We start with a 113-residue nanobody, modelled against a patch of strands and loops on its target, a sensory rhodopsin transducer from the Terrabacteria group. Every structure and binding effect we discuss is computed, not measured.

Here is the target: MPEGHGHRVWIIPDGYIPSTSSDAIGPSGYISHESLCILNDGTEPAHCTLDIFFEDREPIKGIKFTVDAERSLHLRLDKLTADDGSPLIPRDTCYSLRITSDRNIVVQHSRLDVTQPNEALFTTIAYHAD

And here is the starting design: QVQLQESGGGLVQAGGSLRLSCAASGNISRFLYMGWYRQAPGKEREFVAAIIGETYTNYADSVKGRFTISRDNAKNTVYLQMNSLKPEDTAVYYCASDGTDYWGQGTQVTVSS

Co-folded model of the target and the binder:
């Protein structure tokens, strides 16, 4: 297939990383987190940009990354670190994501919430805006 | 399964430069985040610099303008170029991936006055 499946502009409106308050770890041994999962099934590298939008502060724009041809990429959003050593995306804070790409990709978002013993997981395919 | 190994530390006079390297045993292109932390004796480990993706960099205020982080995914390596070193930069420097999931063993940097 000369061009990959998917689209070039993707939106995830509802991002939220639940608090790990005092290093809380659920029965699974994981902490609460969100993941961004991307497939490039095309034959060319996809050069991507991640933009992060908030309710009450300026967006963080211009995080560049590449999903190689015929590869997947799984990104932990809770692992991103700001210049003071704190999370780039604060916990217990609503945010939205925009991913743009120069090639077709497919984008999925998921959340694991271990703030309760039953541990809640959900996932969705992102909204494509093109 | 990912192992990180720092190198390039040593003794240097104030005003001097060092380049730290962090070699990975696995393919580091899979990690959105790569970073450097340091720990001075009797102090807590503190954030120094991070690279998110390919070009988005964050630096602690104490090192801005003096330190530069970069990555070369083809060589499975992250670098910290440290210029205009000060005695307060003396610490063990640690490389980390995926925030704090994987750590190296550290490399000593000592800056004499």
């Amino acid at each position: 297939m000369p061009e990959g499946h998917g689209h070039r502009v993707w939106i995830i409106p509802d991002g939220y990383i639940p608090s790990t308050s005092s290093d809380a770890i659920g029965p699974s041994g994981y902490i609460s987190h969100e993941s961004l999962c991307i497939l490039n099934d095309g034959t060319e590298p996809a050069h991507c940009t991640l933009d992060i939008f908030f309710e009450d502060r300026e967006p963080i724009k211009g995080i560049k990354f590449t999903v190689d041809a015929e590869r997947s990429l799984h990104l932990r959003l809770d692992k991103l670190t700001a210049d003071d050593g704190s999370p780039l995306i604060p916990r217990d804070t609503c945010y939205s994501l925009r991913i743009t790409s120069d090639r077709n990709i497919v984008v999925q978002h998921s959340r694991l919430d271990v703030t309760q013993p039953n541990e809640a997981l959900f996932t969705t395919i992102a909204y494509h805006a093109d | 399964q990912v192992q990180l190994q720092e190198s390039g530390g040593g003794l240097v006079q104030a005003g001097g430069s060092l380049r730290l390297s962090c070699a990975a045993s696995g393919n580091i292109s899979r990690f959105l985040y790569m970073g450097w932390y340091r720990q001075a004796p009797g102090k807590e480990r503190e954030f120094v610099a991070a690279i998110i993706g390919e070009t988005y960099t964050n630096y602690a205020d104490s090192v801005k303008g003096r330190f530069t982080i970069s990555r070369d995914n083809a060589k499975n390596t992250v670098y910290l170029q440290m210029n205009s070193l000060k005695p307060e930069d003396t610490a063990v420097y640690y490389c980390a991936s995926d925030g704090t999931d994987y750590w190296g063993q550290g490399t000593q940097v000592t800056v004499s006055s």

The binder's L32, I52 and Y56 rest on a hydrophobic surface formed by target I60, I63, F65, L75 and L80, while its E54 pairs backbone to backbone with target K64. Alongside, binder Y33, F47, N58 and D101 meet the target loop running from K79 to G85. This is our first working design.

## Design 1: G53F

We begin in CDR2, where G53 only grazes target K64 and F65. The predicted result of G53F is a large setback. No reliable pose emerges, so we can only infer that the ring lacks room beside the target strand.

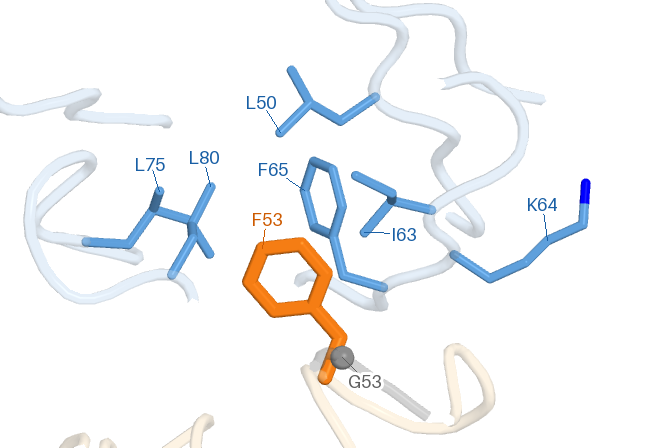
G53F near target K64 and F65, with the old residue gray, the new one orange and target residues blue. Throughout, dashed lines are the polar contacts of just the one model drawn; the text follows the consensus of the predictions, so the two can differ.

## Design 2: D101Q

In CDR3, D101 forms a salt bridge with target K79. In silico, D101Q drops affinity far below that of the working design. The binder's placement becomes uncertain, plausibly because a neutral amide cannot supply the charge that complements the lysine.

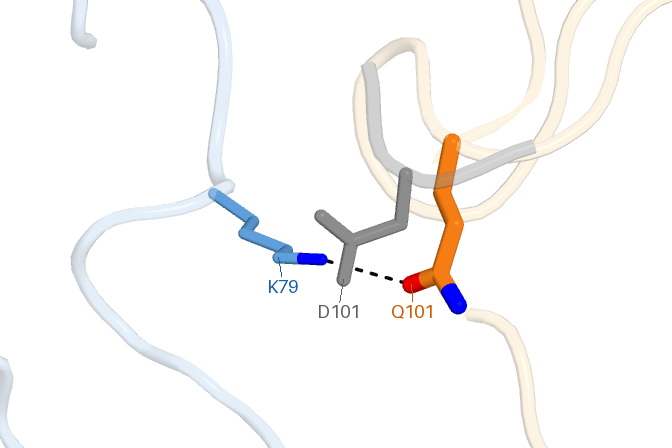
D101Q beside target K79.

## Design 3: I52T

Back in CDR2, I52 lies against target I63 and L80. The calculation places I52T below the working design. Threonine keeps the I63 contact but loses L80, suggesting it is too small or polar here. Binder R30 gains a salt bridge to target D68, and binder Y56 reaches target L88, without making up the difference.

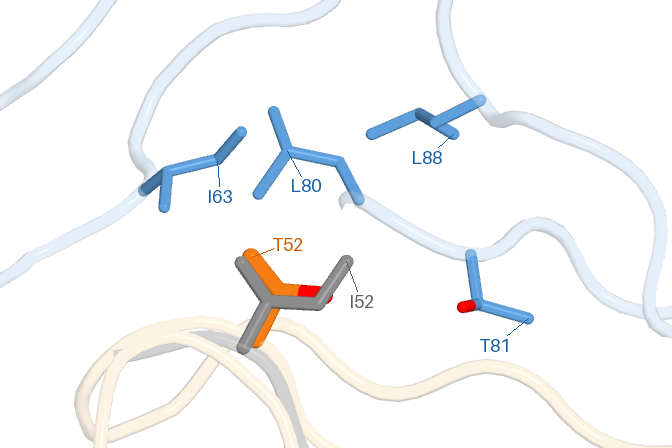
I52T among target I63, L80, T81 and L88.

## Design 4: L32F

Now to CDR1, where L32 touches target F65, L75 and L80. After L32F, predicted affinity is higher. Phenylalanine keeps those partners and adds target I63 and L73, so the broader ring probably fills this hydrophobic surface more completely. We carry F32 forward.

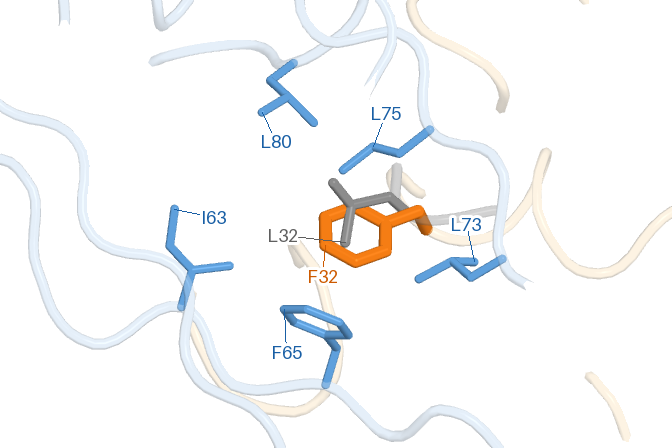
L32F among target I63, F65, L73, L75 and L80.

## Design 5: Y59I

Y59, in CDR2, makes only glancing contact with target D83. Computed affinity after Y59I stands above that of the working design. Residue 59 now makes a backbone hydrogen bond to target D83, although binder F32 loses target L73. Isoleucine may help indirectly, by shifting how the main chain sits. We keep it.

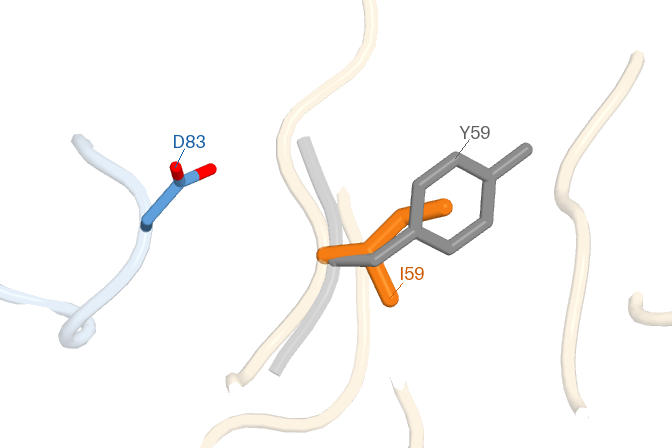
Y59I beside target D83.

## Design 6: F32A

Our F32 ring now contacts target I63, F65, L75 and L80, and F32A trims it to a methyl group. The prediction is a major setback. The model finds no dependable pose. Taken with leucine and phenylalanine, alanine suggests that hydrophobic bulk here anchors the binder.

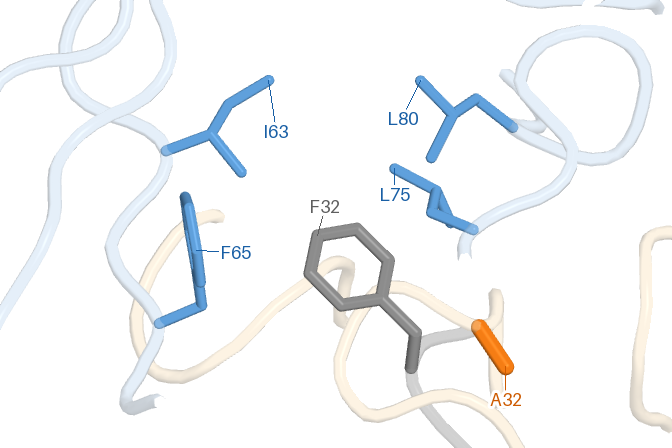
F32A among target I63, F65, L75 and L80.

## Design 7: Y56S

In CDR2, Y56 leans on target I60 and I63. With Y56S, modelled affinity declines sharply relative to the working design. We have no trustworthy pose, but a small, polar serine would probably leave both isoleucines poorly covered.

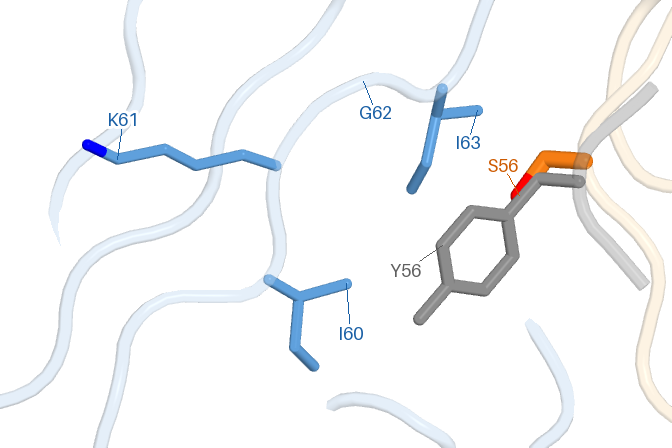
Y56S beside target I60 through I63.

## Design 8: S29V

In the working design, S29 of CDR1 hydrogen bonds to the backbone of target H74. Modelling puts S29V below that design. Valine makes no lasting target contact, and the missing hydroxyl is the likely cost, even though binder F32 regains target L73 and binder D101 adds packing against target K79.

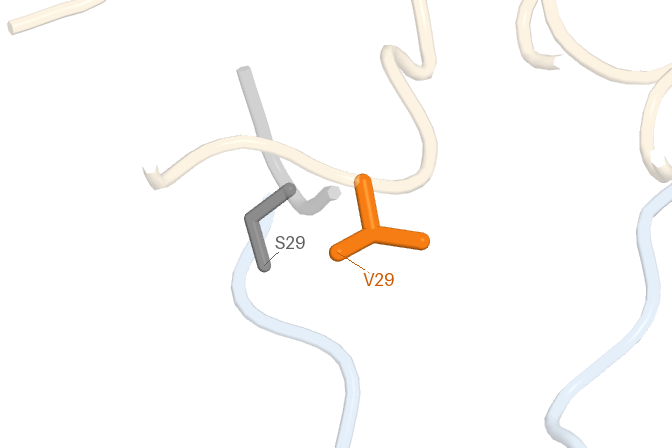
S29V, with the old binder overlaid on the new pose and no target residue near enough to draw.

## Design 9: Y33T

Y33, also in CDR1, rests on target L80 and T81 and hydrogen bonds to the latter. After Y33T, expected affinity is higher. Threonine only skims target K79, L80 and T81. Meanwhile, binder A50 gains contact with target T81, and binder D98 loses a salt bridge to target K79. These contacts don't readily explain the gain; perhaps a smaller residue lets the target loop settle closer. T33 joins the working design.

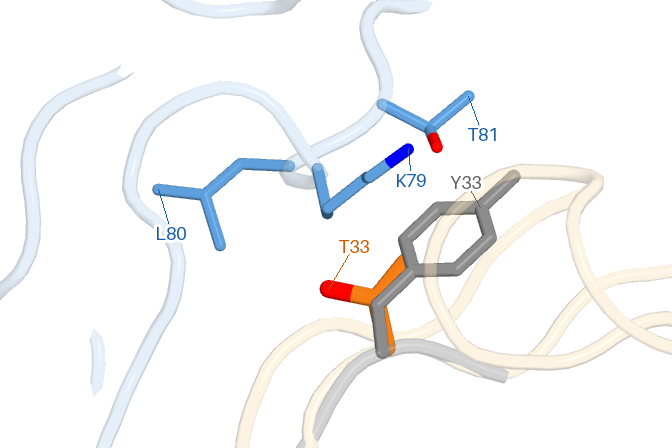
Y33T beside target K79, L80 and T81.

## Design 10: I52W

We return to binder I52, still against target I63 and L80. Predicted affinity after I52W stands far below that of the working design. No convincing pose is found. Where threonine seemed to offer too little, tryptophan probably brings more bulk than the space accepts.

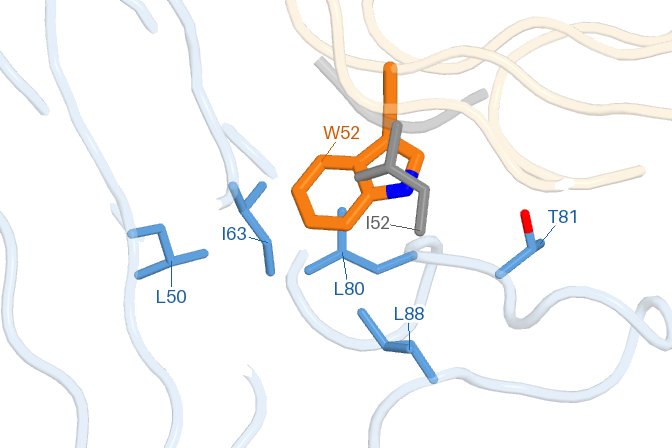
I52W among target L50, I63, L80, T81 and L88.

## Design 11: D101G

Binder D101 both lies against target K79 and pairs with its charge. The computed verdict on D101G is a setback. Glycine hardly reaches the lysine, and the salt bridge is gone. As with glutamine, lost charge is the likely cause, though the contacts don't tell us why this penalty is milder.

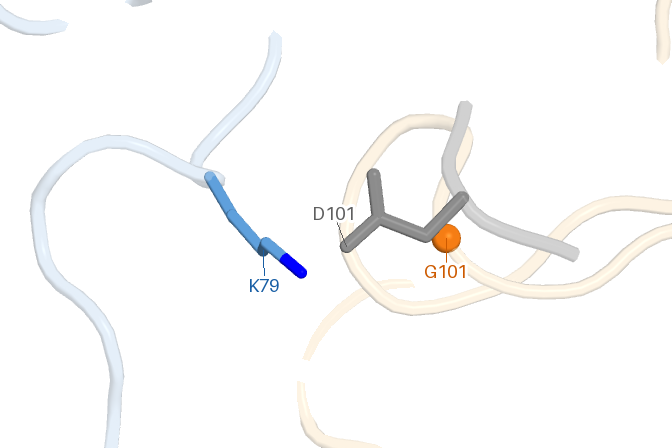
D101G beside target K79.

## Design 12: I52P

I52P puts proline where the binder's isoleucine meets target I63 and L80. The calculation ranks it far below the working design. The binding geometry is unresolved. Proline restricts the backbone and lacks an amide hydrogen, so it may distort CDR2 as well as shorten its hydrophobic reach.

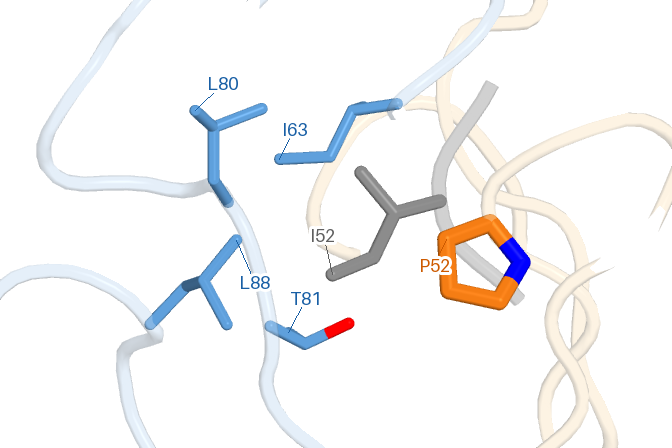
I52P among target I63, L80, T81 and L88.

## Design 13: G53N

Binder G53 now just brushes target K64. After G53N, predicted affinity is much lower. The model cannot place the binder with confidence. Since a modest polar side chain fares as poorly as phenylalanine, the problem may be space or backbone shape rather than polarity.

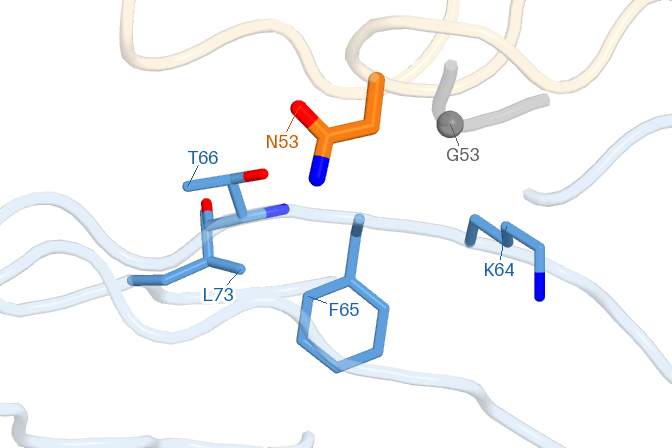
G53N near target K64, F65, T66 and L73.

## Design 14: N58L

N58, in CDR2, hydrogen bonds to the backbone of target T81 and touches target A82 and D83. Modelled affinity after N58L sits far beneath that of the working design. Leucine retains the A82 and D83 contacts but cannot make the hydrogen bond. Binder F47 and A50 also lose target T81, and binder I52 loses target L80, suggesting that the amide aligns this whole loop against the binder.

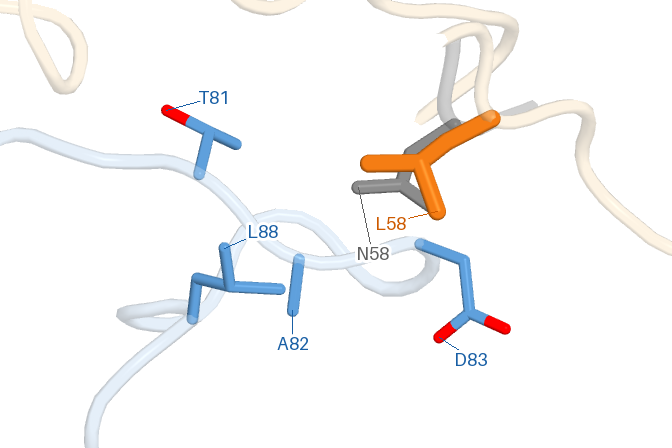
N58L beside target T81, A82, D83 and L88.

## Design 15: G53R

G53R brings a long, positive side chain to the binder glycine that skirts target K64. The prediction is a severe setback. Again there is no reliable pose. Aromatic, polar and charged substitutions all fare badly, which points to a need for glycine's small size or backbone freedom.

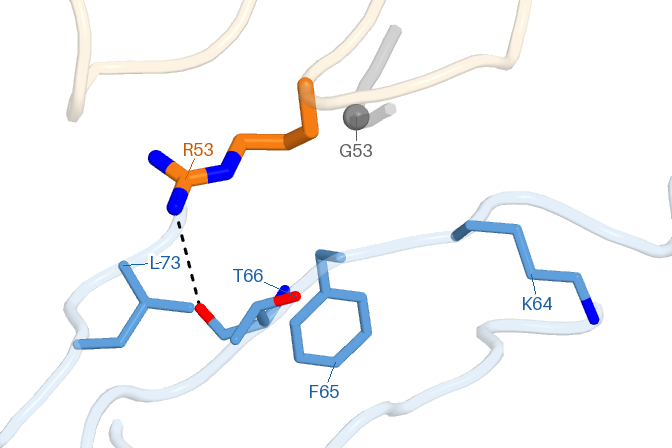
G53R near target K64, F65, T66 and L73.

## Design 16: E54D

Next door, binder E54 pairs with the backbone of target K64, contacts target K64 and F65, and hydrogen bonds to target T66, including its backbone. In silico, E54D is about on par with the working design. Aspartate preserves all these interactions, so the extra length seems unnecessary. With no clear gain, we keep E54.

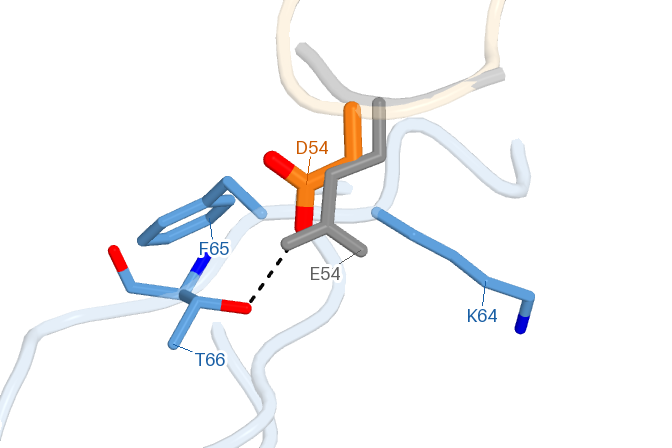
E54D beside target K64, F65 and T66.

## What this target asks of a binder

The best design combines L32F, Y59I and Y33T. It has a confidently modelled interface and is predicted to bind far better than the start.

Here is its sequence: QVQLQESGGGLVQAGGSLRLSCAASGNISRFFTMGWYRQAPGKEREFVAAIIGETYTNIADSVKGRFTISRDNAKNTVYLQMNSLKPEDTAVYYCASDGTDYWGQGTQVTVSS

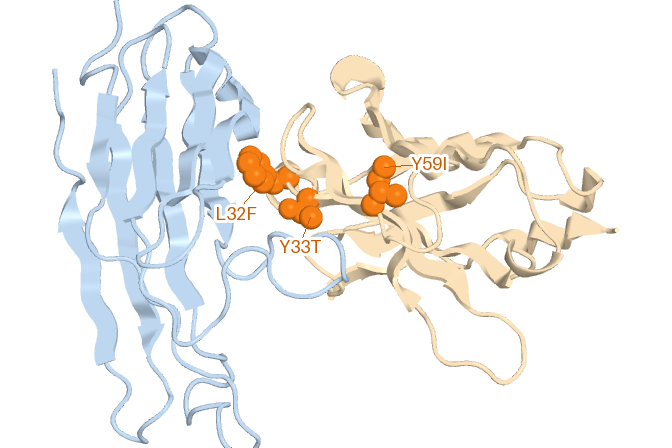
The final complex, with the target pale blue, the binder pale orange, and the L32F, Y33T and Y59I side chains as orange spheres.

So what should we take home? The predictions favor a fitted hydrophobic center: phenylalanine at binder position 32 over target I63, F65, L75 and L80, a medium aliphatic side chain at 52, and an aromatic ring at 56 covering target I60 and I63.

Around it, they favor specific polar partners: binder S29 and N58 for the backbones of target H74 and T81, either acidic residue at binder 54 for target T66, and a negative charge at binder 101 for target K79. They also prefer threonine at binder 33 and isoleucine at 59 to the original tyrosines.

They argue against shrinking binder 32 or 56, putting a polar, oversized or proline residue at 52, stripping away those polar partners, or replacing G53. That glycine scarcely contacts the target, yet every substitution tried there carries a heavy predicted cost.